# An antibody Fv against a FlgD/Vpr Ig-like domain

A phenylalanine on a β-strand lies at the centre of the site studied here, on a bacterial FlgD/Vpr Ig-like domain-containing protein. The binder is an antibody Fv. All structures and effects are computed rather than measured, with each effect drawn from comparing predicted interfaces.

Target sequence: MHQNYPNPFNPSTEIRFEIPTARDVQLRIYNQLGQTVRTLVDNRMKAGTYALEWDGQDQMGRSVASGVYFYNLEAGDFNQIRKMTLVK

Starting design: VH: QVQLVQSGPEVKKPGASVKVSCKASGYNFTSSFISWVRQAPGQGLEWLGWIMIKSGKTNYAQKFQGRVTMTTDTSTSTASMELRSLRSDDTAVYYCARMVVVDVNADEDEDDGEEYPWGQGTLVTVSS VL: DIQMTQSPVSLSASVGDRVTITCRASQSILKYLNWYQQKPGRAPKLLIYYASRLATGGPSRFSGRGSETEFSLTISSLQPEDFATYYCQQDYSSPYTFGQGTKLEIK

Here is the predicted structure of the unmutated complex.
Amino acid sequence: MHQNYPNPFNPSTEIRFEIPTARDVQLRIYNQLGQTVRTLVDNRMKAGTYALEWDGQDQMGRSVASGVYFYNLEAGDFNQIRKMTLVK
Amino acid sequence: QVQLVQSGPEVKKPGASVKVSCKASGYNFTSSFISWVRQAPGQGLEWLGWIMIKSGKTNYAQKFQGRVTMTTDTSTSTASMELRSLRSDDTAVYYCARMVVVDVNADEDEDDGEEYPWGQGTLVTVSS
Amino acid sequence: DIQMTQSPVSLSASVGDRVTITCRASQSILKYLNWYQQKPGRAPKLLIYYASRLATGGPSRFSGRGSETEFSLTISSLQPEDFATYYCQQDYSSPYTFGQGTKLEIK
């Protein structure tokens, strides 16, 4: 999983990742308090290269505050988490 | 009184495991992150990883992936780090610290009013 | 991994001097740069976070600046209690690497 681009971002950023073989994939966004903000992916995905957009909205479609956010990719045994910066 | 208090020193043989505990007080532990950092005698600082207390999500340095486990017990405000398959070059002082999480919207000259303490350190000695 | 290179490795200065320590990142870390002070036998103490923000309880004679790859810590008027080793750390990308340290000796 790559660092998001743009970073800092307003209000949209792109998260790119690779899935080497078909597996269950979860991509979640957390705020600086450790709370889940958004689940972008929670399904089985084929092998491939993916690019997903986060529009700076929570699971209810509400705009989130500017701040530090963390995005976590889980795909089989793979687990990676990165920091991203939203600046409105 | 914001502080982190760590468990006492440990002496271990190669191949053993060690678990260092870190008890937090004086701040909202549950909505924070704890980092673990070590320092070999006469050396610099080496980051091991952090744990997001509320979710239990962890971020380990790749060097320690597979040997380290970080956990939390919110009922006792305690974070713990376990390092397995110890080697002599794991001899170090191990620190827990409250991780800095910046509010990018705050004025650049204004502090956030938060404290980011380090524990006093735990000496782990690995010798045959 | 992002390498953090501090300069100088060691420094001697007199009380009242203005001193500057630099830290260079091998790639852009935006402003995700922290400065720590460590006295012998003690835990590190946060002085500066986010490149320029003074930590709570930190003396106002300490200041930080920089962005991207080039950062500095300045002590405006050196005091006897400032004898310590200073570390920079990036917290932009895992692993959150430290510089090798700068030992400040007061003469």

Numbering is sequential along each chain. Binder residues are marked VH or VL, and unmarked residues belong to the target. Each trial is built on and compared with the reference, the best design so far.

At the outset, VH Phe33, VH Trp50 and VH Met52 surround the target's central Phe70. VL meets the strand bearing Lys83, and VH Lys57 forms a salt bridge with Glu74.

## The rim at Ser66 and the Ile81–Lys83 strand

Trial 1 makes VH N105H in CDR-H3, where the asparagine only grazes Ser66. The predicted effect on binding is negligible, and the reference stands. The histidine hydrogen-bonds to Ser66 and rests against it and Lys88, but such peripheral contacts may gain little over contact with water.

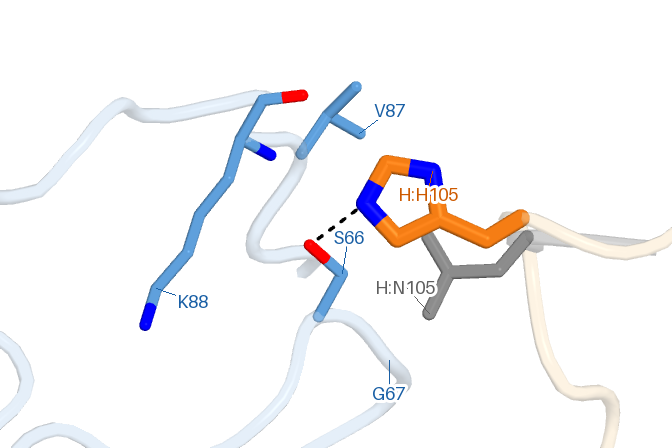
VH N105H near target Ser66 and Lys88, with the old side chain gray, the new one orange and target residues blue, as in all close-ups. The close-ups each come from a single predicted structure, whose polar contacts are dashed; the discussion ignores those that don't recur across predictions.

Trial 2 combines VH N59F, VH E110D and VL Y32W. VH Asn59, in CDR-H2, touches Ile81, while VH Glu110, in CDR-H3, has no stable contact. VL Tyr32, in CDR-L1, lies against Val68 and Lys83 and hydrogen-bonds to Thr85. Relative to the reference, the combination strengthens the predicted association, and all three substitutions are carried forward.

VH Phe59 spans Asn72, Asn79 and Ile81, and the adjacent VH Thr58 gains a backbone hydrogen bond to Asn79. VL Trp32 keeps the packing but loses the Thr85 bond, and VH Asp110 stays clear of the target. Broader aromatic coverage is a plausible cause, although no substitution is isolated.

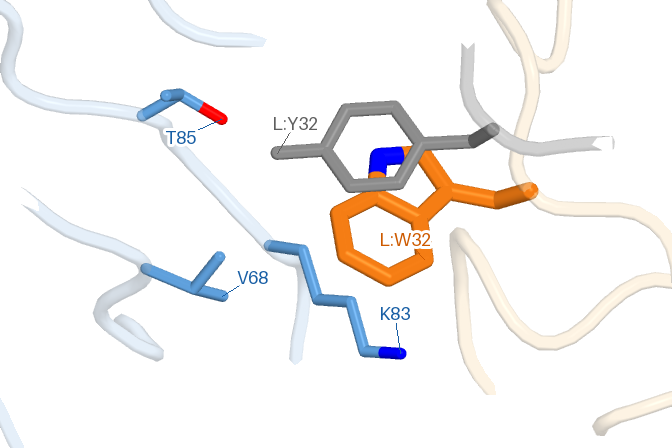
VL Y32W beside target Val68, Lys83 and Thr85.

Trial 3 makes VL Y92R in CDR-L3. The tyrosine hydrogen-bonds to Gln3 and Asn7, packs against Gln3 and Lys83, and pairs with the Lys83 backbone. Modeling suggests a large loss of affinity, and the tyrosine stays. Arginine keeps the Gln3 contacts and backbone pairing but loses the Asn7 bond and Lys83 packing. A flexible cation is probably a poor replacement for a ring so near Arg82 and Lys83.

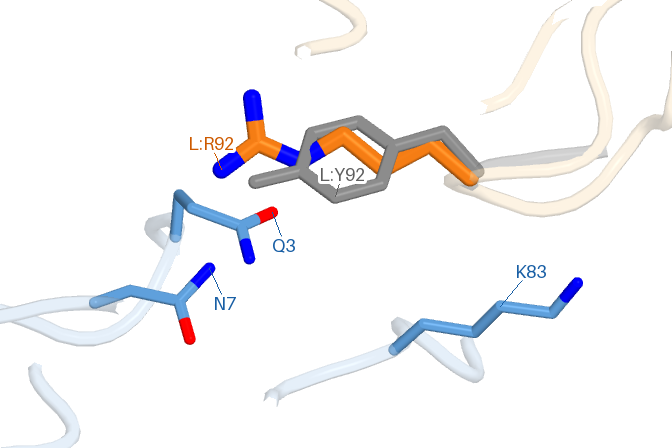
VL Y92R with target Gln3, Asn7 and Lys83.

Trial 4 makes VH W50K in CDR-H2, replacing an indole that covers Phe70 and Ile81. The substitution appears highly unfavorable to predicted binding and is dropped. The variant cannot be placed on the target with confidence, so its contacts are unknown. Burying a charge against two hydrophobic side chains would likely be costly.

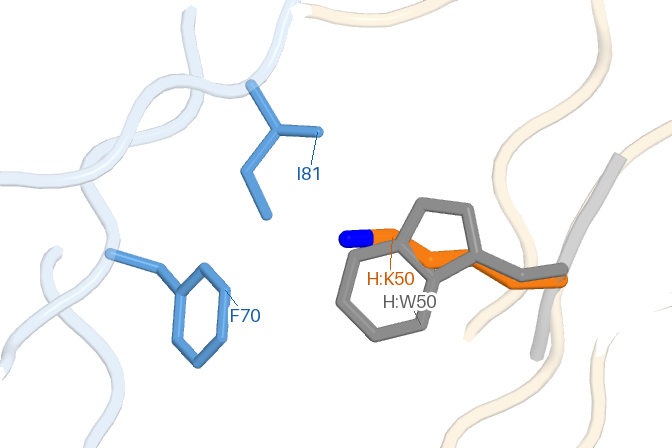
VH W50K, laid onto the earlier design's pose, near target Phe70 and Ile81.

Trial 5 makes VL D91I in CDR-L3, where the aspartate holds Lys83 through a salt bridge and a backbone hydrogen bond. The predicted effect is strongly unfavorable, and the aspartate is kept. The Fv adopts a different pose, with a backbone hydrogen bond between VL Ile91 and Arg82. Isoleucine cannot balance the lysine's charge, which suggests that the salt bridge helps fix the binder's orientation.

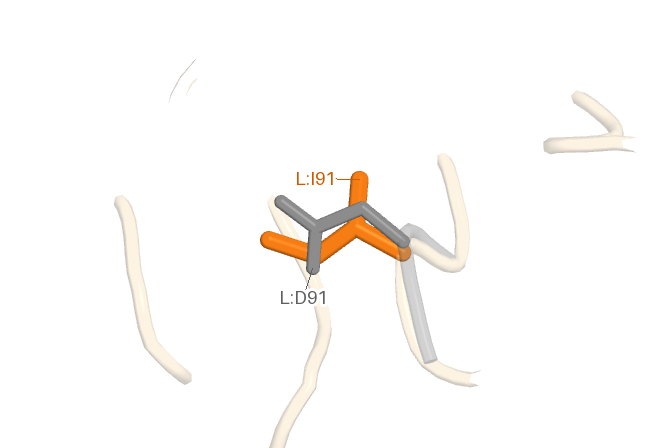
VL D91I, with the old binder laid onto the new pose and no target residue close enough to be drawn.

Trial 6 makes VL S94W at a CDR-L3 position whose backbone pairs with that of Ile81. Relative to the reference, it greatly weakens the predicted association and is discarded. No reliable pose emerges. Backbone pairing requires close approach, which an indole may obstruct.

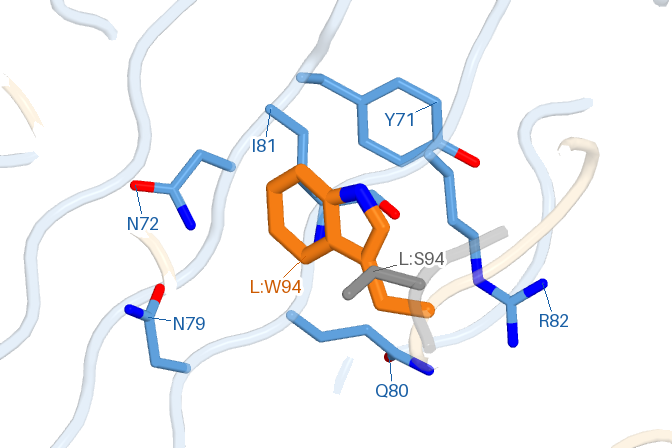
VL S94W, laid onto the earlier design's pose, beside target Asn79, Gln80, Ile81 and Arg82.

## Tyr30 and the neighbouring loop

Trial 7 makes VH S55V in CDR-H2, where the serine rests against Tyr30. Modeling suggests that the binder gains affinity, and this variant becomes the reference. Valine touches the same ring, probably offering it a better nonpolar surface. Distant contacts also shift: CDR-H3 gains contacts with Ser66 and Gly67, while CDR-L3 loses backbone pairing with Ile81 and Lys83. The gain may therefore not be wholly local.

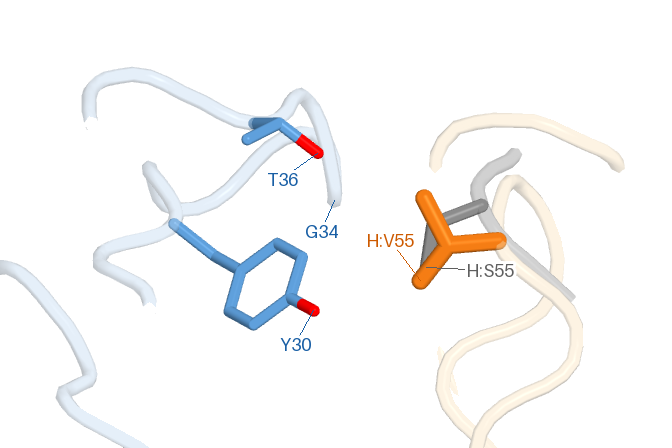
VH S55V with target Tyr30, Gly34 and Thr36.

Trial 8 combines VH F33W, VH F59I and VL Y96I. VH Phe33, in CDR-H1, touches Gln32, Leu33, Gly34 and Phe70. VH Phe59 spans Asn72, Asn79 and Ile81, and VL Tyr96, in CDR-L3, brushes Phe70 and Lys83. The set appears unfavorable to predicted binding and is not adopted.

VH Trp33 hydrogen-bonds to the Gln32 backbone and reaches Ile81 but leaves Leu33. VH Ile59 loses Asn72, and VL Ile96 makes no lasting contact. VH Trp50 and VH Met52 both lose Phe70, so disrupted packing around that ring may be responsible, though no single substitution can be blamed.

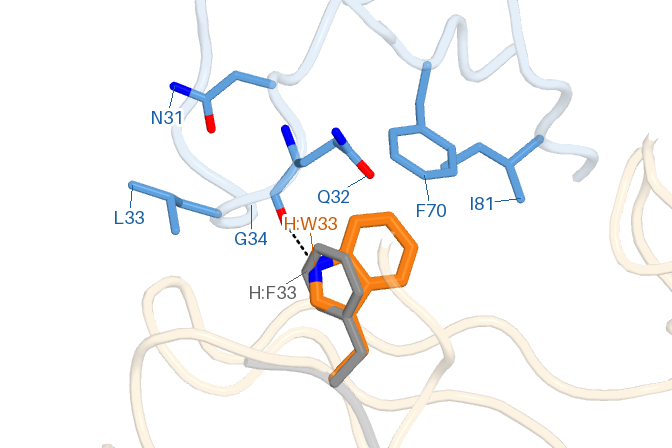
VH F33W among target Gln32, Leu33, Gly34, Phe70 and Ile81.

Trial 9 makes VH V102Y in CDR-H3, where the valine takes part in a backbone hydrogen bond with Gln32. The predicted effect is unfavorable, and the valine remains. Tyrosine loses that bond and only skims Gln32 and Val68. The larger ring may displace the loop without finding a useful surface of its own.

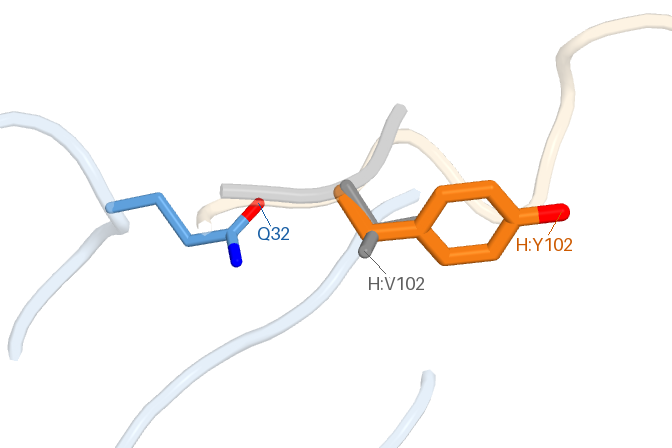
VH V102Y near target Gln32.

Trial 10 makes VH K54H in CDR-H2, where the lysine lies along Gly34 and Gln35. The predicted association is essentially unaltered relative to the reference, which is retained. Histidine touches the same residues, so this contact seems not to depend on the lysine's full charge.

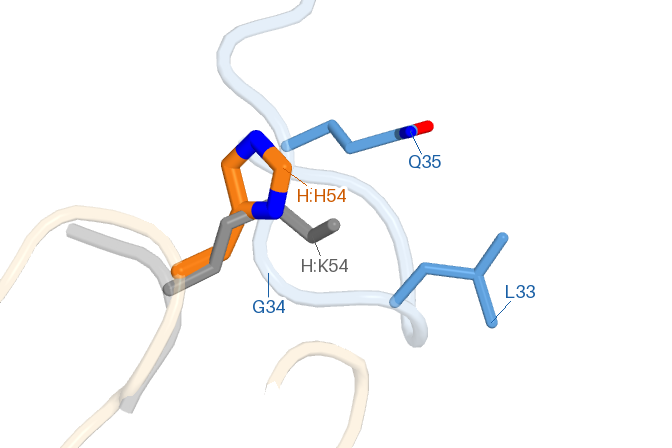
VH K54H beside target Leu33, Gly34 and Gln35.

Trial 11 makes VH V101I at a CDR-H3 position that packs against Gln32. Modeling suggests that the binder keeps about the same affinity, and the substitution is not taken up. Isoleucine also meets only Gln32, so its extra carbon apparently finds little more to cover.

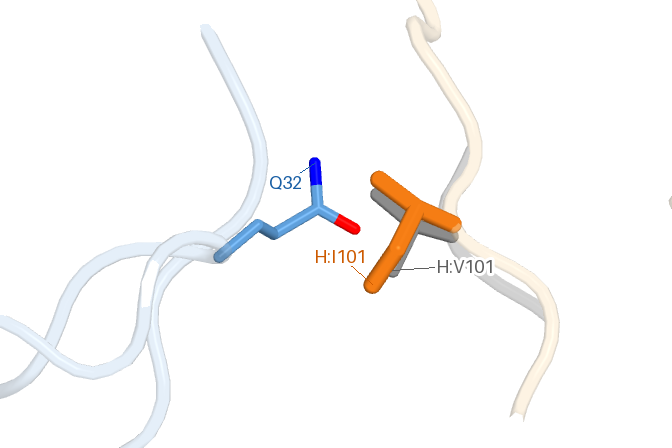
VH V101I against target Gln32.

Trial 12 makes VH S31T in CDR-H1, where the serine touches Leu33. It appears inconsequential for predicted binding, and the reference is unchanged. Threonine preserves the contact, with no evident benefit from the added methyl group.

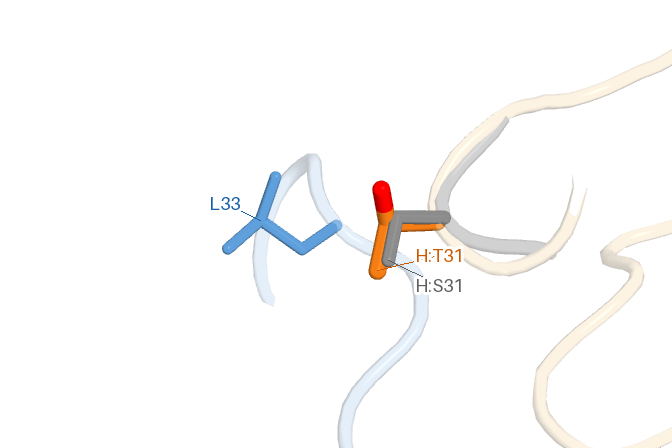
VH S31T next to target Leu33.

Trial 13 makes VH S31V at the same Leu33 contact. The predicted effect is again negligible, and the serine stays. Valine still touches Leu33, while VH Lys54 loses Gln35 and VH Val104 loses Gly67. The position seems to accept small side chains with or without a hydroxyl.

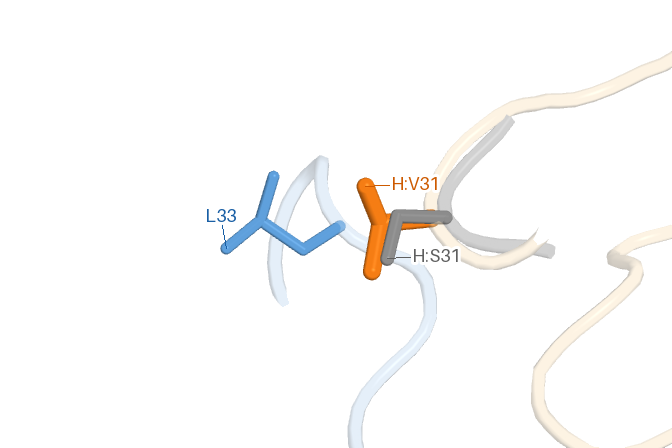
VH S31V next to target Leu33.

## The patch around Phe70 and Ile81

Trial 14 makes VH W50F, again replacing the indole that covers Phe70 and Ile81. Relative to the reference, it strengthens the predicted association and is carried forward. Phenylalanine touches only Ile81, but VH Met99 now meets Phe70, and VL Tyr92 packs against Arg82 and regains backbone pairing with Lys83. CDR-H2 gives up some contact with Tyr30 and Gly34. The smaller ring may let its neighbours settle better while keeping the position hydrophobic.

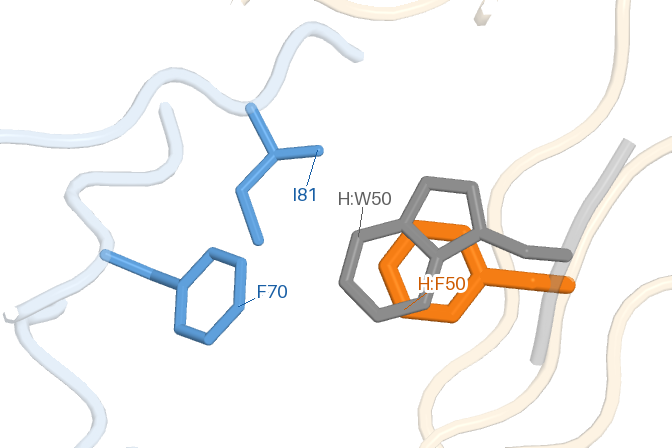
VH W50F with target Phe70 and Ile81.

Trial 15 makes VH F50S, removing the ring that rests on Ile81. Modeling suggests that the binder loses affinity, so the phenylalanine is kept. Serine makes no stable contact, and VH Phe33 loses Gln32, Leu33 and Gly34, although CDR-H2 picks up contacts with Gly34 and Asn72. Taken with the tryptophan and lysine results, this points to a position suited to a medium-sized hydrophobic ring.

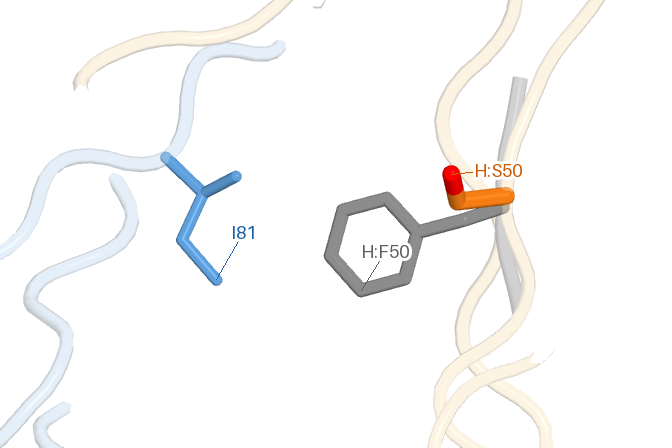
VH F50S near target Ile81.

Trial 16 combines VH K54H, VH F59N and VH V102Y. In the reference, VH Lys54 touches Gln35, VH Phe59 covers Asn72, Asn79 and Ile81, and VH Val102 has its backbone bond with Gln32. The combination appears highly unfavorable to predicted binding and is dropped.

VH His54 adds Gly34, VH Asn59 retains only Ile81, and VH Tyr102 again loses the Gln32 bond. On the previous reference, VH K54H alone is neutral and VH V102Y alone is less damaging than this set. Losing the VH Phe59 ring may thus add to the cost, but that substitution is not tested alone.

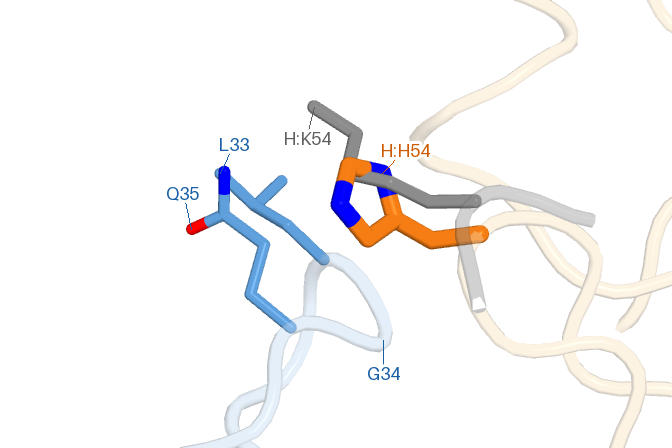
VH K54H beside target Leu33, Gly34 and Gln35.

Trial 17 combines VH F33M, VH F59Y and VL Y92S. VH Phe33 bridges the Gln32–Gly34 loop and Phe70, and VH Phe59 covers Asn72, Asn79 and Ile81. VL Tyr92 hydrogen-bonds to Gln3, packs against Gln3, Arg82 and Lys83, and pairs with the Lys83 backbone. The predicted effect is strongly unfavorable, and the reference stands.

VH Met33 keeps only Phe70 and VL Ser92 only the backbone pairing, whereas VH Tyr59 preserves its predecessor's contacts. The two lost rings are the likelier causes, but their shares cannot be separated.

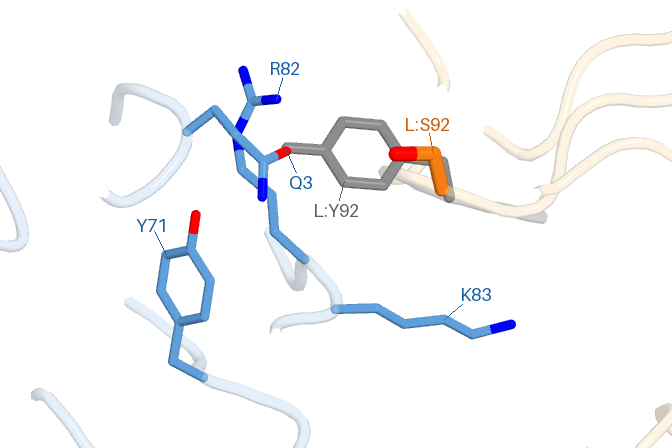
VL Y92S with target Gln3, Arg82 and Lys83.

## The interface as a whole

The best design is that of trial 14, carrying VH W50F, VH S55V, VH N59F, VH E110D and VL Y32W. Its interface is confidently modelled, and its predicted binding is far better than that of the starting design.

Final design: VH: QVQLVQSGPEVKKPGASVKVSCKASGYNFTSSFISWVRQAPGQGLEWLGFIMIKVGKTFYAQKFQGRVTMTTDTSTSTASMELRSLRSDDTAVYYCARMVVVDVNADEDDDDGEEYPWGQGTLVTVSS VL: DIQMTQSPVSLSASVGDRVTITCRASQSILKWLNWYQQKPGRAPKLLIYYASRLATGGPSRFSGRGSETEFSLTISSLQPEDFATYYCQQDYSSPYTFGQGTKLEIK

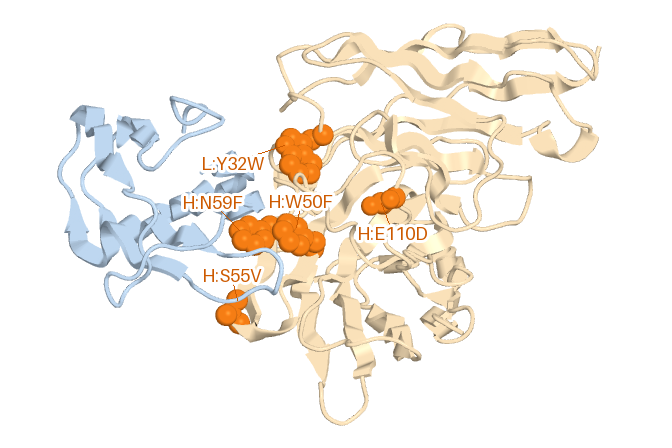
The final complex, with the target pale blue, the binder pale orange and side chains that differ from the start as orange spheres.

The predictions favor well-fitted hydrophobic cover over the target's Tyr30, Phe70 and Ile81. Phenylalanine is the best residue tried at VH 50, and valine outperforms serine at VH 55. Aromatic rings at VH 33, VH 59 and VL 32 also appear suitable, though that evidence comes from combined substitutions.

Along the Ile81–Lys83 strand, the predictions favor an acidic partner for Lys83 at VL 91, tyrosine at VL 92 and a small residue at VL 94. At Gln32, they favor the compact VH Val102 with its backbone hydrogen bond. VH 31, 54, 101 and 105 tolerate the replacements tried but gain nothing clear from them.

The substitutions the predictions argue against are those that put a positive charge at VH 50 or VL 92, strip the ring from VH 50, remove the acid at VL 91, or add a bulky ring at VL 94 or VH 102.